Interviewer: The target is a transposase helix-turn-helix domain-containing protein from Acanthoscelides obtectus, possibly just one domain of it.

Target sequence: MINICRKSFGEFYHLYRDARKYPEKFYEYLRMSKESFDLLLSHLDPYLCGIGTNFRERISAEQRLVITLRFLATGESYRSLALHFRLGVATVSNIVNHTCMVIWDTMKSDYLPKPTQATLG

Starting minibinder: MRYYREFAILVRAEAAADDLSEEQRREFRREMRRFARAIERGDPEAMRRARRRMRLAFSGNEVIRRFLDRR

Predicted structure:
């Protein structure tokens, strides 16, 4: 039974981690380059990580971003994502909503304020 | 809540479209700016107009179109 559980690991462990080894597969999986994904992740990581250590080995910032980008790219239902990632439906919904809020809070200034573009240039 | 999702879609689309010309990228960012301002004002009609303009202007870009057709 132990080996069956390990083979049942979700899409993050098997598809995403494998796709990172091959640029073409990574682009096909997330519809962006690995470099663009890693840059986006570096901006969001401080805000997606839990503050405490109570959630060790739970859902990492990397996995949260992958789930969210898959949702945004495919329009797949929360139920379908939950099945593929081996998570609860409510967990997937919370991850997607929270990650989108973090994207807004951390990146809106790249588009809105005058200091980031005209006065610095 | 709903507009966070919409904004995230646009951020993802720009990040995924590695082959935009400088002019196309400036135009996309201009519409992104209009979209973000509409979010701050709470103006859903302005949000819809900006998204529609992006969809029409970038209909020839398969990467961008795929994200915007999701609706």
């Amino acid at each position: 039974m132990i080996n069956i559980c390990r083979k049942s690991f979700g899409e993050f462990y098997h598809l995403y981690r494998d796709a990172r080894k091959y640029p073409e597969k990574f682009y096909e999986y997330l519809r962006m380059s690995k470099e663009s994904f890693d840059l986006l992740l570096s901006h969001l990581d401080p805000y997606l990580c839990g503050i405490g250590t109570n959630f060790r080995e739970r859902i990492s910032a990397e996995q949260r971003l992958v789930i969210t980008l898959r949702f945004l790219a495919t329009g797949e239902s929360y139920r379908s994502l939950a099945l593929h990632f081996r998570l609860g439906v409510a967990t997937v919904s919370n991850i997607v909503n929270h990650t989108c809020m973090v994207i807004w809070d951390t990146m809106k200034s790249d588009y809105l304020p005058k200091p980031t573009q005209a006065t610095l240039g | 809540m709903r507009y966070y999702r919409e904004f995230a879609i646009l951020v993802r689309a720009e990040a995924a479209a590695d082959d935009l010309s400088e002019e196309q990228r400036r135009e996309f960012r201009r519409e992104m700016r209009r979209f973000a301002r509409a979010i701050e004002r709470g103006d859903p009609e302005a949000m819809r107009r900006a998204r529609r303009r992006m969809r029409l202007a970038f209909s020839g870009n398969e990467v961008i179109r795929r994200f915007l057709d999701r609706r």

Designer: Every structure and outcome here is a computed prediction, not a laboratory measurement.

Interviewer: In the binder's first helix, A15 grazes the target's M32 and S36. True or false: A to I at position 15 strengthens predicted binding.

Designer: True, predicted binding improves, and this variant becomes the baseline. I15 rests against the target's M32 and L40, while the binder's A16 lets go of that methionine. The larger, branched side chain probably fills hydrophobic space that alanine cannot reach.

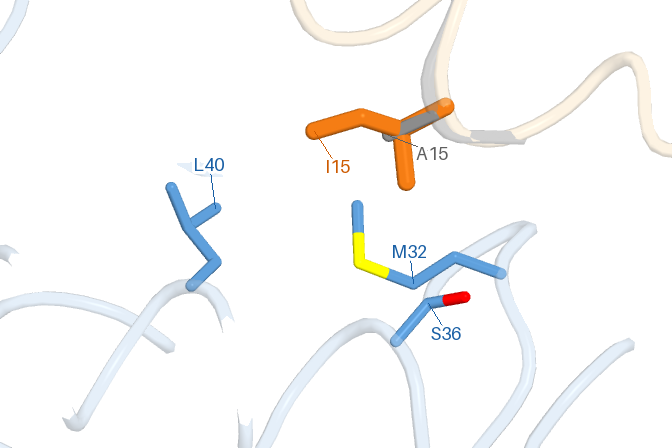
A to I at position 15 near the target's M32, S36 and L40, with the old side chain gray, the new one orange and target residues blue. Dashes in these pictures mark polar contacts in a single prediction; only those that persist from model to model count as bonds in the text.

Interviewer: The binder's R29, in helix 2, lies against the target's Y111. What would you anticipate from R to Y at position 29?

Designer: A decline in predicted binding, so R29 stays. The tyrosine still meets Y111, and the binder's A16 picks up the target's R31. Those contacts don't explain the loss, though a rigid ring may fit less easily than a flexible chain.

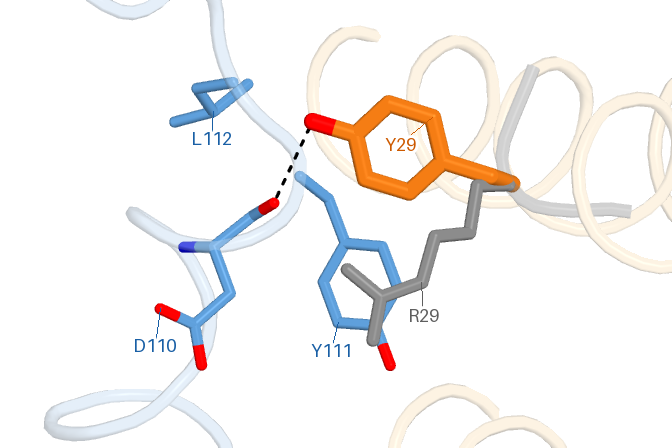
R to Y at position 29, with the target's D110, Y111 and L112.

Interviewer: A8, in helix 1, sits against the target's C100 and I103. Is the binder improved by A to R at position 8?

Designer: It appears not; predicted binding worsens sharply, and the model cannot place the binder reliably. A long, charged side chain probably has no room where the helix presses this closely on a hydrophobic surface. We keep alanine.

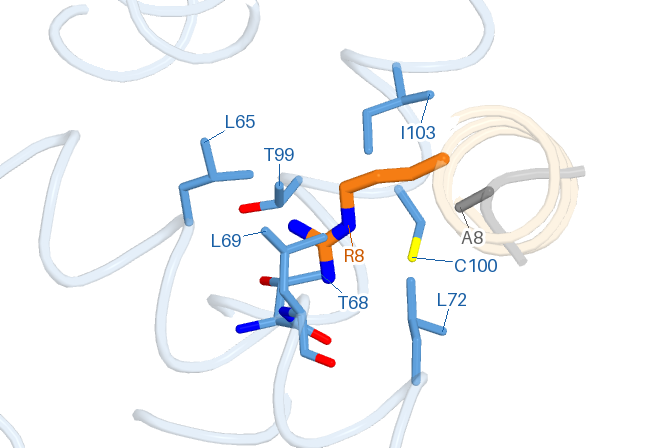
A to R at position 8, laid onto the earlier design's pose, with target residues including L69, L72, C100 and I103.

Interviewer: The binder's Y4 contacts the target's C100, M101 and W104, and its R29 contacts Y111. True or false: Y to F at position 4 with R to F at position 29 strengthens predicted binding.

Designer: False; the prediction is far weaker, with no trustworthy arrangement of the complex, and both are dropped. A ring at 29 has already fared poorly, but that change cannot be separated here from losing the hydroxyl at 4.

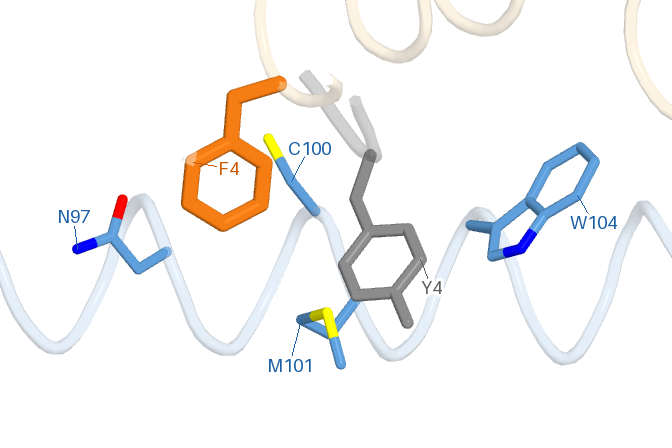
Y to F at position 4, with the target's N97, C100, M101 and W104.

Interviewer: The binder's M1 has no consistent target contact, and its own M32, in helix 2, touches the target's Y111. What do you expect from M to N at position 1 plus M to I at position 32?

Designer: A predicted improvement, and both join the baseline. N1 has no stable partner either, and I32 keeps Y111. The binder's F7 trades the target's M107 for K108, and its R5 loses a hydrogen bond to Y78. Isoleucine may offer the ring a firmer surface, but neither substitution can take the credit alone.

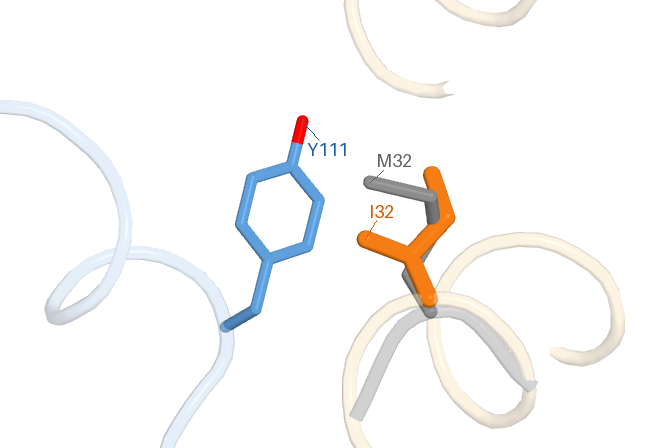
M to I at binder position 32, with the target's Y111.

Interviewer: F67, in helix 4, only brushes the target's R31, L72 and A73. Does F to P at position 67 improve the binder?

Designer: It appears so in the prediction, and we carry it forward. Proline itself just skims L72 and A73, but helix 1 gains contacts: A8 with the target's L72, and V11 with I103. The binder's R12 moves a hydrogen bond from the backbone of L69 to that of R31, and A16 loses its backbone bond to Y27. Proline may act indirectly, letting helix 1 settle differently.

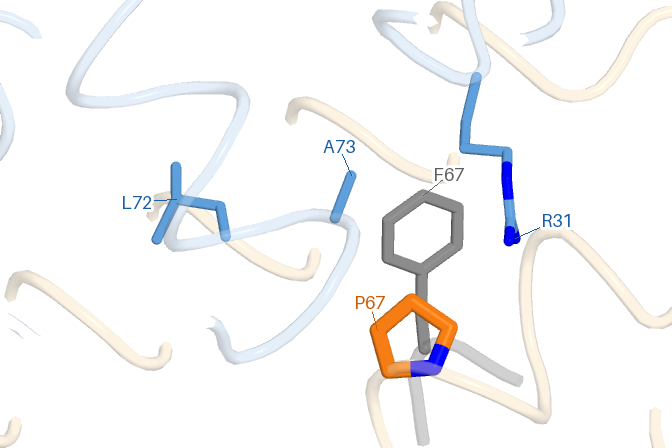
F to P at position 67, with the target's R31, L72 and A73.

Interviewer: The binder's Y3, early in helix 1, has no lasting target contact, while I39, in helix 2, leans on the target's W104. True or false: Y to P at position 3 with I to L at position 39 strengthens predicted binding.

Designer: True, and the pair enters the baseline. P3 also stays clear of the target, and L39 keeps W104. The binder's N1 now reaches N97, and R70 hydrogen-bonds to the backbone of A73. Proline often suits the start of a helix, and leucine favors helices more than isoleucine does, so either or both might help.

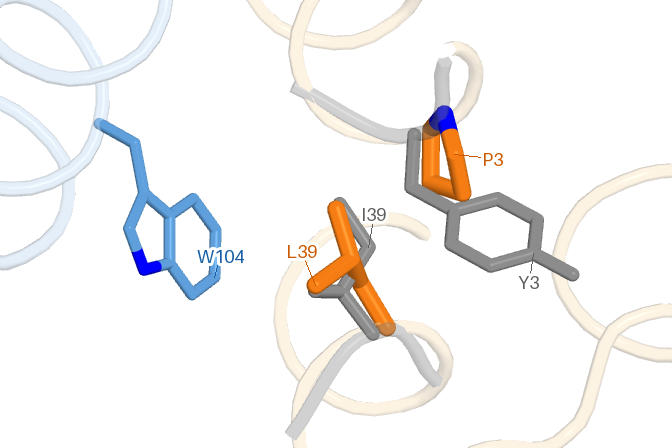
I to L at position 39 and Y to P at position 3, with the target's W104.

Interviewer: The binder's A8 now nestles among the target's L72, C100 and I103, and its E14, also in helix 1, hydrogen-bonds to Y111. What would follow from A to D at position 8 with E to Q at position 14?

Designer: A steep predicted decline, leaving the binder's placement uncertain, so neither is kept. Burying a carboxylate among nonpolar side chains is a plausible cause, consistent with the arginine result, but the glutamine may contribute too.

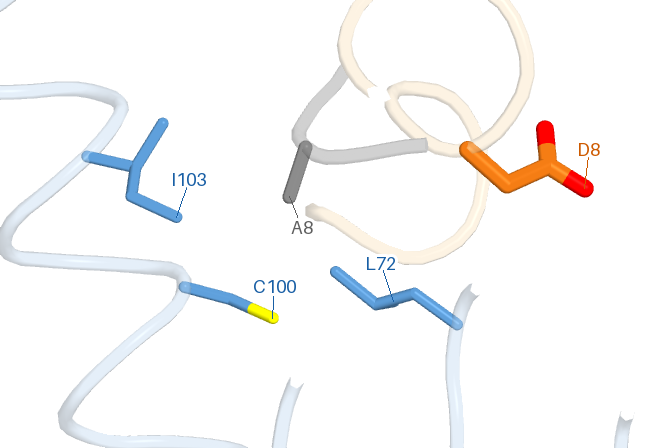
A to D at position 8, laid onto the earlier design's pose, with the target's L72, C100 and I103.

Interviewer: E14 has that bond to the target's Y111, and A36, in helix 2, touches W104. Is the binder improved by E to K at position 14 with A to G at position 36?

Designer: It appears not; modelled binding is much worse, and the baseline stands. K14 touches Y111 without the hydrogen bond, and G36 hardly reaches W104 or L112. The binder's E40 gains L112, while R70 loses its bond to A73. Lysine cannot accept a hydrogen bond as glutamate does, and glycine removes a methyl group and can loosen a helix. Either could be responsible.

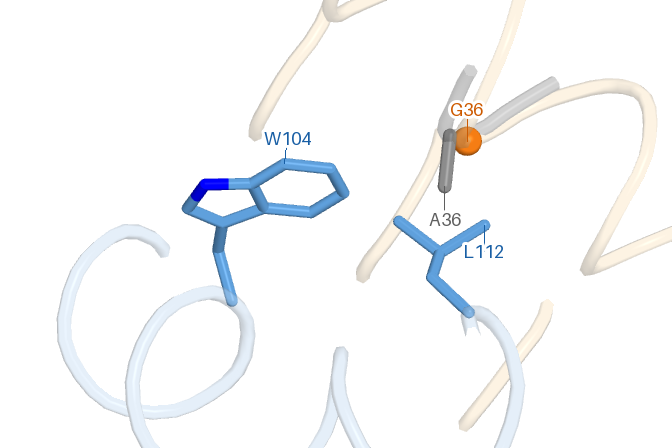
A to G at position 36, with the target's W104 and L112.

Interviewer: The binder's P67 lightly touches the target's L72 and A73. True or false: P to L at position 67 strengthens predicted binding.

Designer: False; it weakens, so proline stays. Leucine only grazes the target's R31 and A73. The binder's R12 regains its bond to L69, but A8 loses L72, V11 loses I103, and R5 loses its hydrogen bond to N97. Much of this reverses the earlier shift, suggesting that proline seats helix 1 better than either bulkier residue.

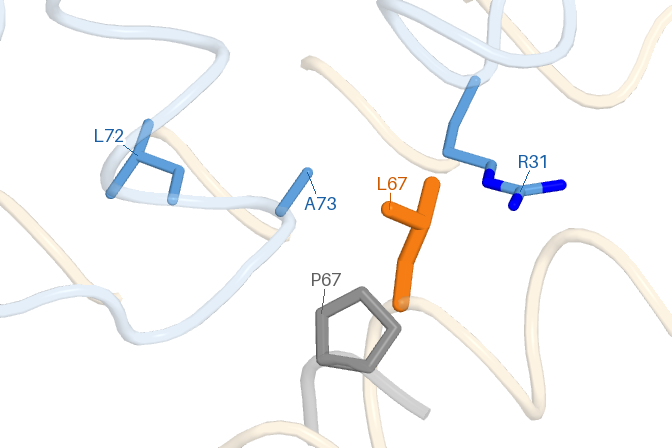
P to L at position 67, with the target's R31, L72 and A73.

Interviewer: R37, in the binder's helix 2, lies along the target's L112 and P113. What would you anticipate from R to A at position 37?

Designer: Essentially no change in predicted binding, and R37 remains. Alanine retains only a faint touch on L112, so the arginine's contacts with this loop probably add little.

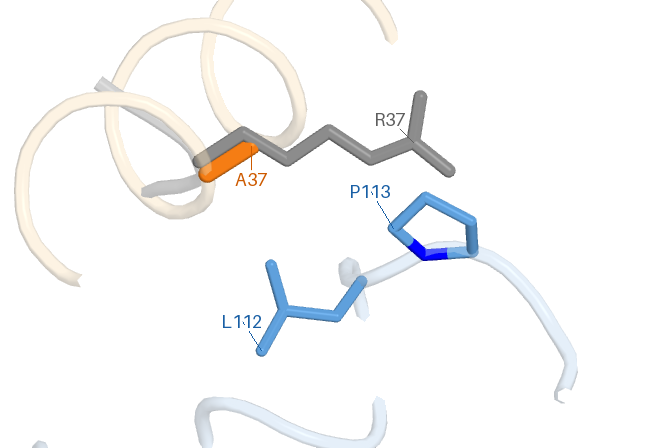
R to A at position 37, with the target's L112 and P113.

Interviewer: The binder's I15 fits against the target's M32 and L40. Is I to L at position 15 an improvement?

Designer: It appears not; the prediction is about level, so we retain isoleucine. L15 keeps L40, gives up M32 and makes a backbone hydrogen bond to the target's S36. The binder's F7 loses K108, and R33 loses L112 and P113. Hydrophobic bulk seems to matter more at 15 than exact branching.

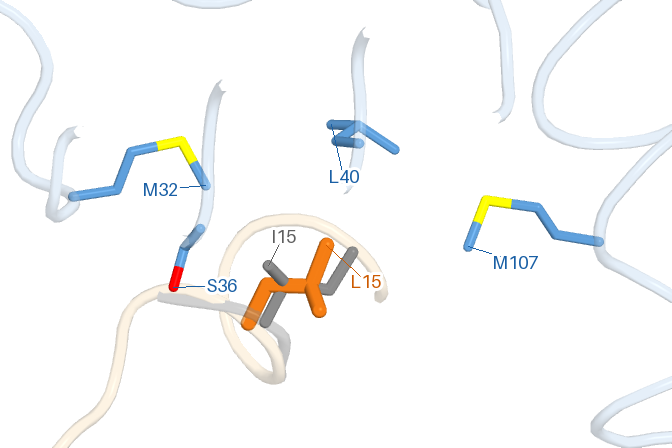
I to L at position 15, with the target's M32, S36, L40 and M107.

Interviewer: Back to the binder's A8, against the target's L72, C100 and I103. True or false: A to G at position 8 strengthens predicted binding.

Designer: False; it is essentially unchanged, and alanine stays. Glycine only skims L72, which the binder's R12 now contacts. Since the methyl group is dispensable, the likely requirement here is to be small and uncharged.

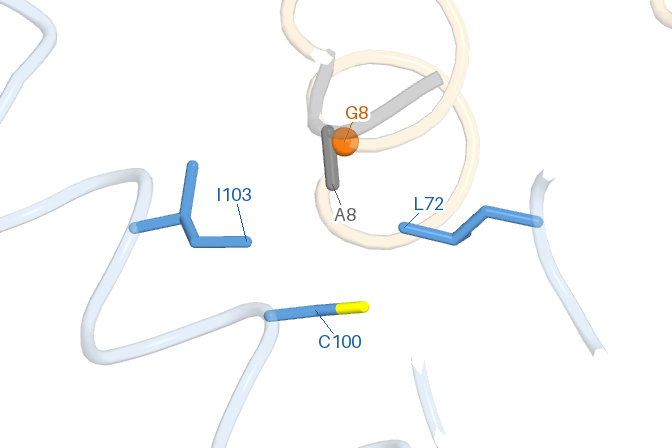
A to G at position 8, with the target's L72, C100 and I103.

Interviewer: In this baseline, R29 touches the target's Y111 and hydrogen-bonds to the backbone of D110. What do you expect from R to Q at position 29?

Designer: About the same predicted binding, so the baseline holds. Glutamine keeps Y111 without the hydrogen bond. Neither that bond nor the charge looks essential, and a flexible polar chain seems to suit this spot better than a ring.

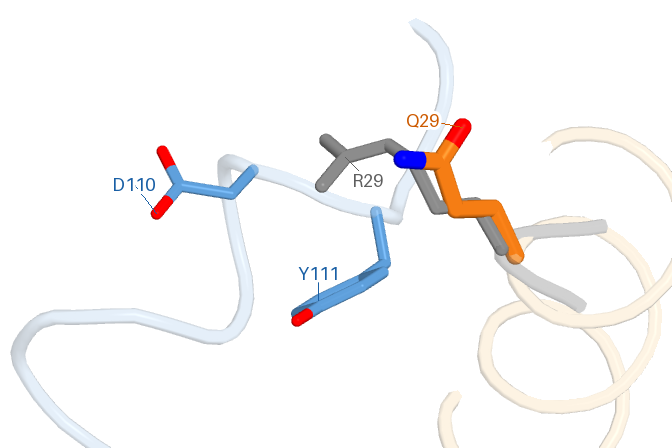
R to Q at position 29, with the target's D110 and Y111.

Interviewer: In helix 2, R33 contacts the target's Y111, L112 and P113, and R37 contacts L112 and P113. Is the binder improved by R to M at position 33 with R to Q at position 37?

Designer: It appears not; the prediction hardly moves, and both arginines stay. M33 covers Y111 and P113, and Q37 covers L112. The arginines probably contribute through their carbon chains, which uncharged residues can mimic.

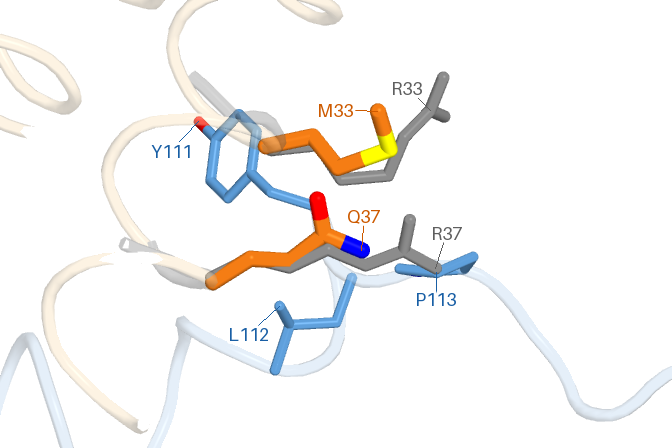
R to M at position 33 and R to Q at position 37, with the target's Y111, L112 and P113.

Interviewer: R70, in the binder's terminal loop, hydrogen-bonds to the backbone of the target's A73 and touches T74 and G75. True or false: R to N at position 70 strengthens predicted binding.

Designer: False; it stays about the same, and we keep R70. The shorter asparagine loses the bond and just brushes T74, which suggests this loop carries little of the interface.

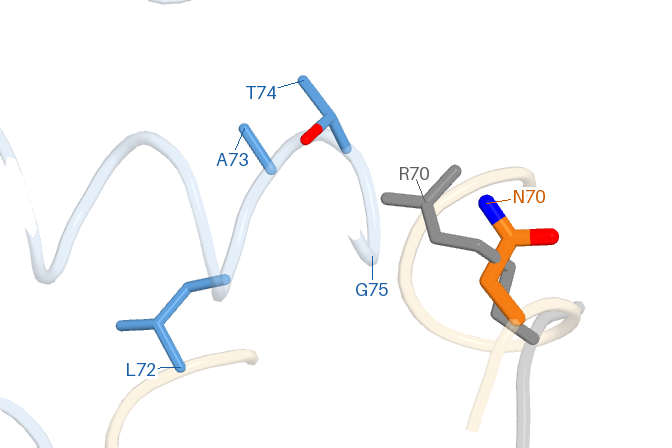
R to N at position 70, with the target's L72, A73, T74 and G75.

Interviewer: From those same contacts, what would you anticipate from R to H at position 70?

Designer: Essentially no predicted change, so the baseline is unaltered. Histidine rests on the target's G75 without bonding to A73. Quite different polar side chains perform alike, as might be expected at a mobile chain end.

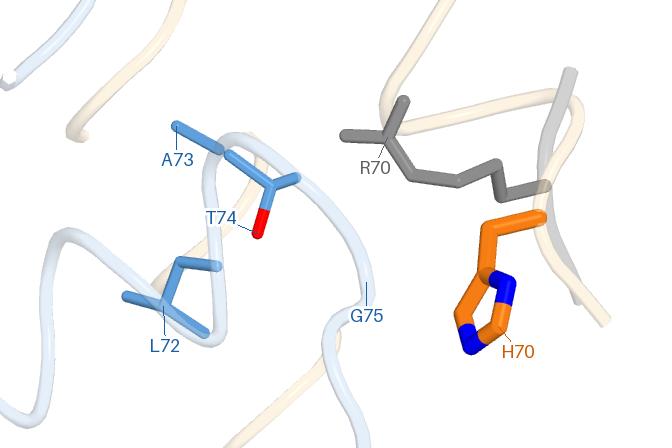
R to H at position 70, with the target's L72, A73, T74 and G75.

Interviewer: The binder's Y4, in helix 1, currently lies against the target's M101 and W104. Does Y to W at position 4 improve it?

Designer: It appears not; predicted binding worsens, and tyrosine stays. Tryptophan keeps those partners and adds C100, and the binder's R5 regains its bond to Y78. However, N1 loses the target's N97, and R37 loses P113. The larger ring may nudge the binder out of position, though the contacts leave the cause unclear.

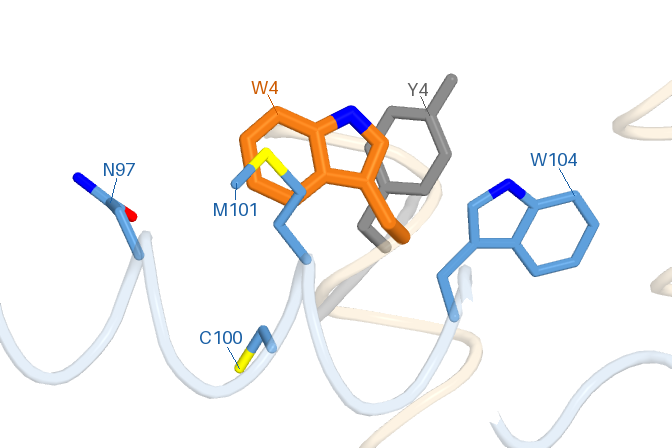
Y to W at position 4, with the target's N97, C100, M101 and W104.

Interviewer: Which design comes out best overall?

Designer: The current baseline, which carries N1, P3, I15, I32, L39 and P67. It is predicted to bind far better than the starting design, with a confidently modelled interface.

Final sequence: NRPYREFAILVRAEIAADDLSEEQRREFRREIRRFARALERGDPEAMRRARRRMRLAFSGNEVIRRPLDRR

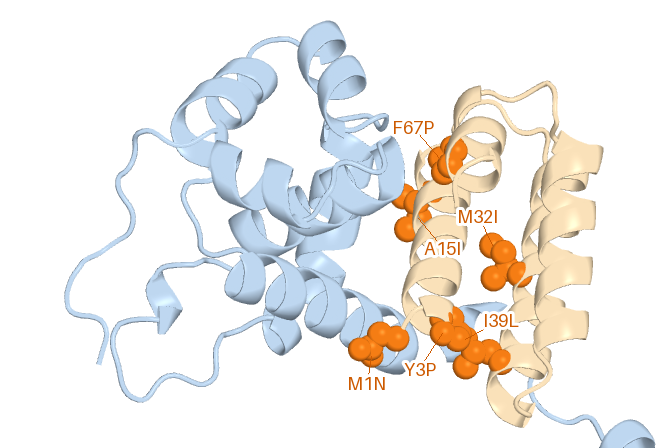
The whole final complex, with the target pale blue, the binder pale orange and side chains that differ from the start as orange spheres.

Interviewer: What does this target want from a binder?

Designer: The predictions favor a helix laid closely along its hydrophobic surface. That means tyrosine at binder position 4 beside the target's M101 and W104, a small uncharged residue at 8 against L72, C100 and I103, and isoleucine or leucine at 15 reaching L40. The binder's F7, I9 and V11 extend that nonpolar face, while R5, R12 and E14 supply hydrogen bonds, though none of these is varied alone.

In helix 2, the best design sets nonpolar I32, A36 and L39 against the target's Y111 and W104. Proline is favored at 67, apparently for its effect on helix 1. Binder positions 33, 37 and 70 look tolerant, and 29 accepts arginine or glutamine.

The predictions argue against bulk or charge at 8, tryptophan at 4, aromatic rings at 29, and giving up E14 and A36 together.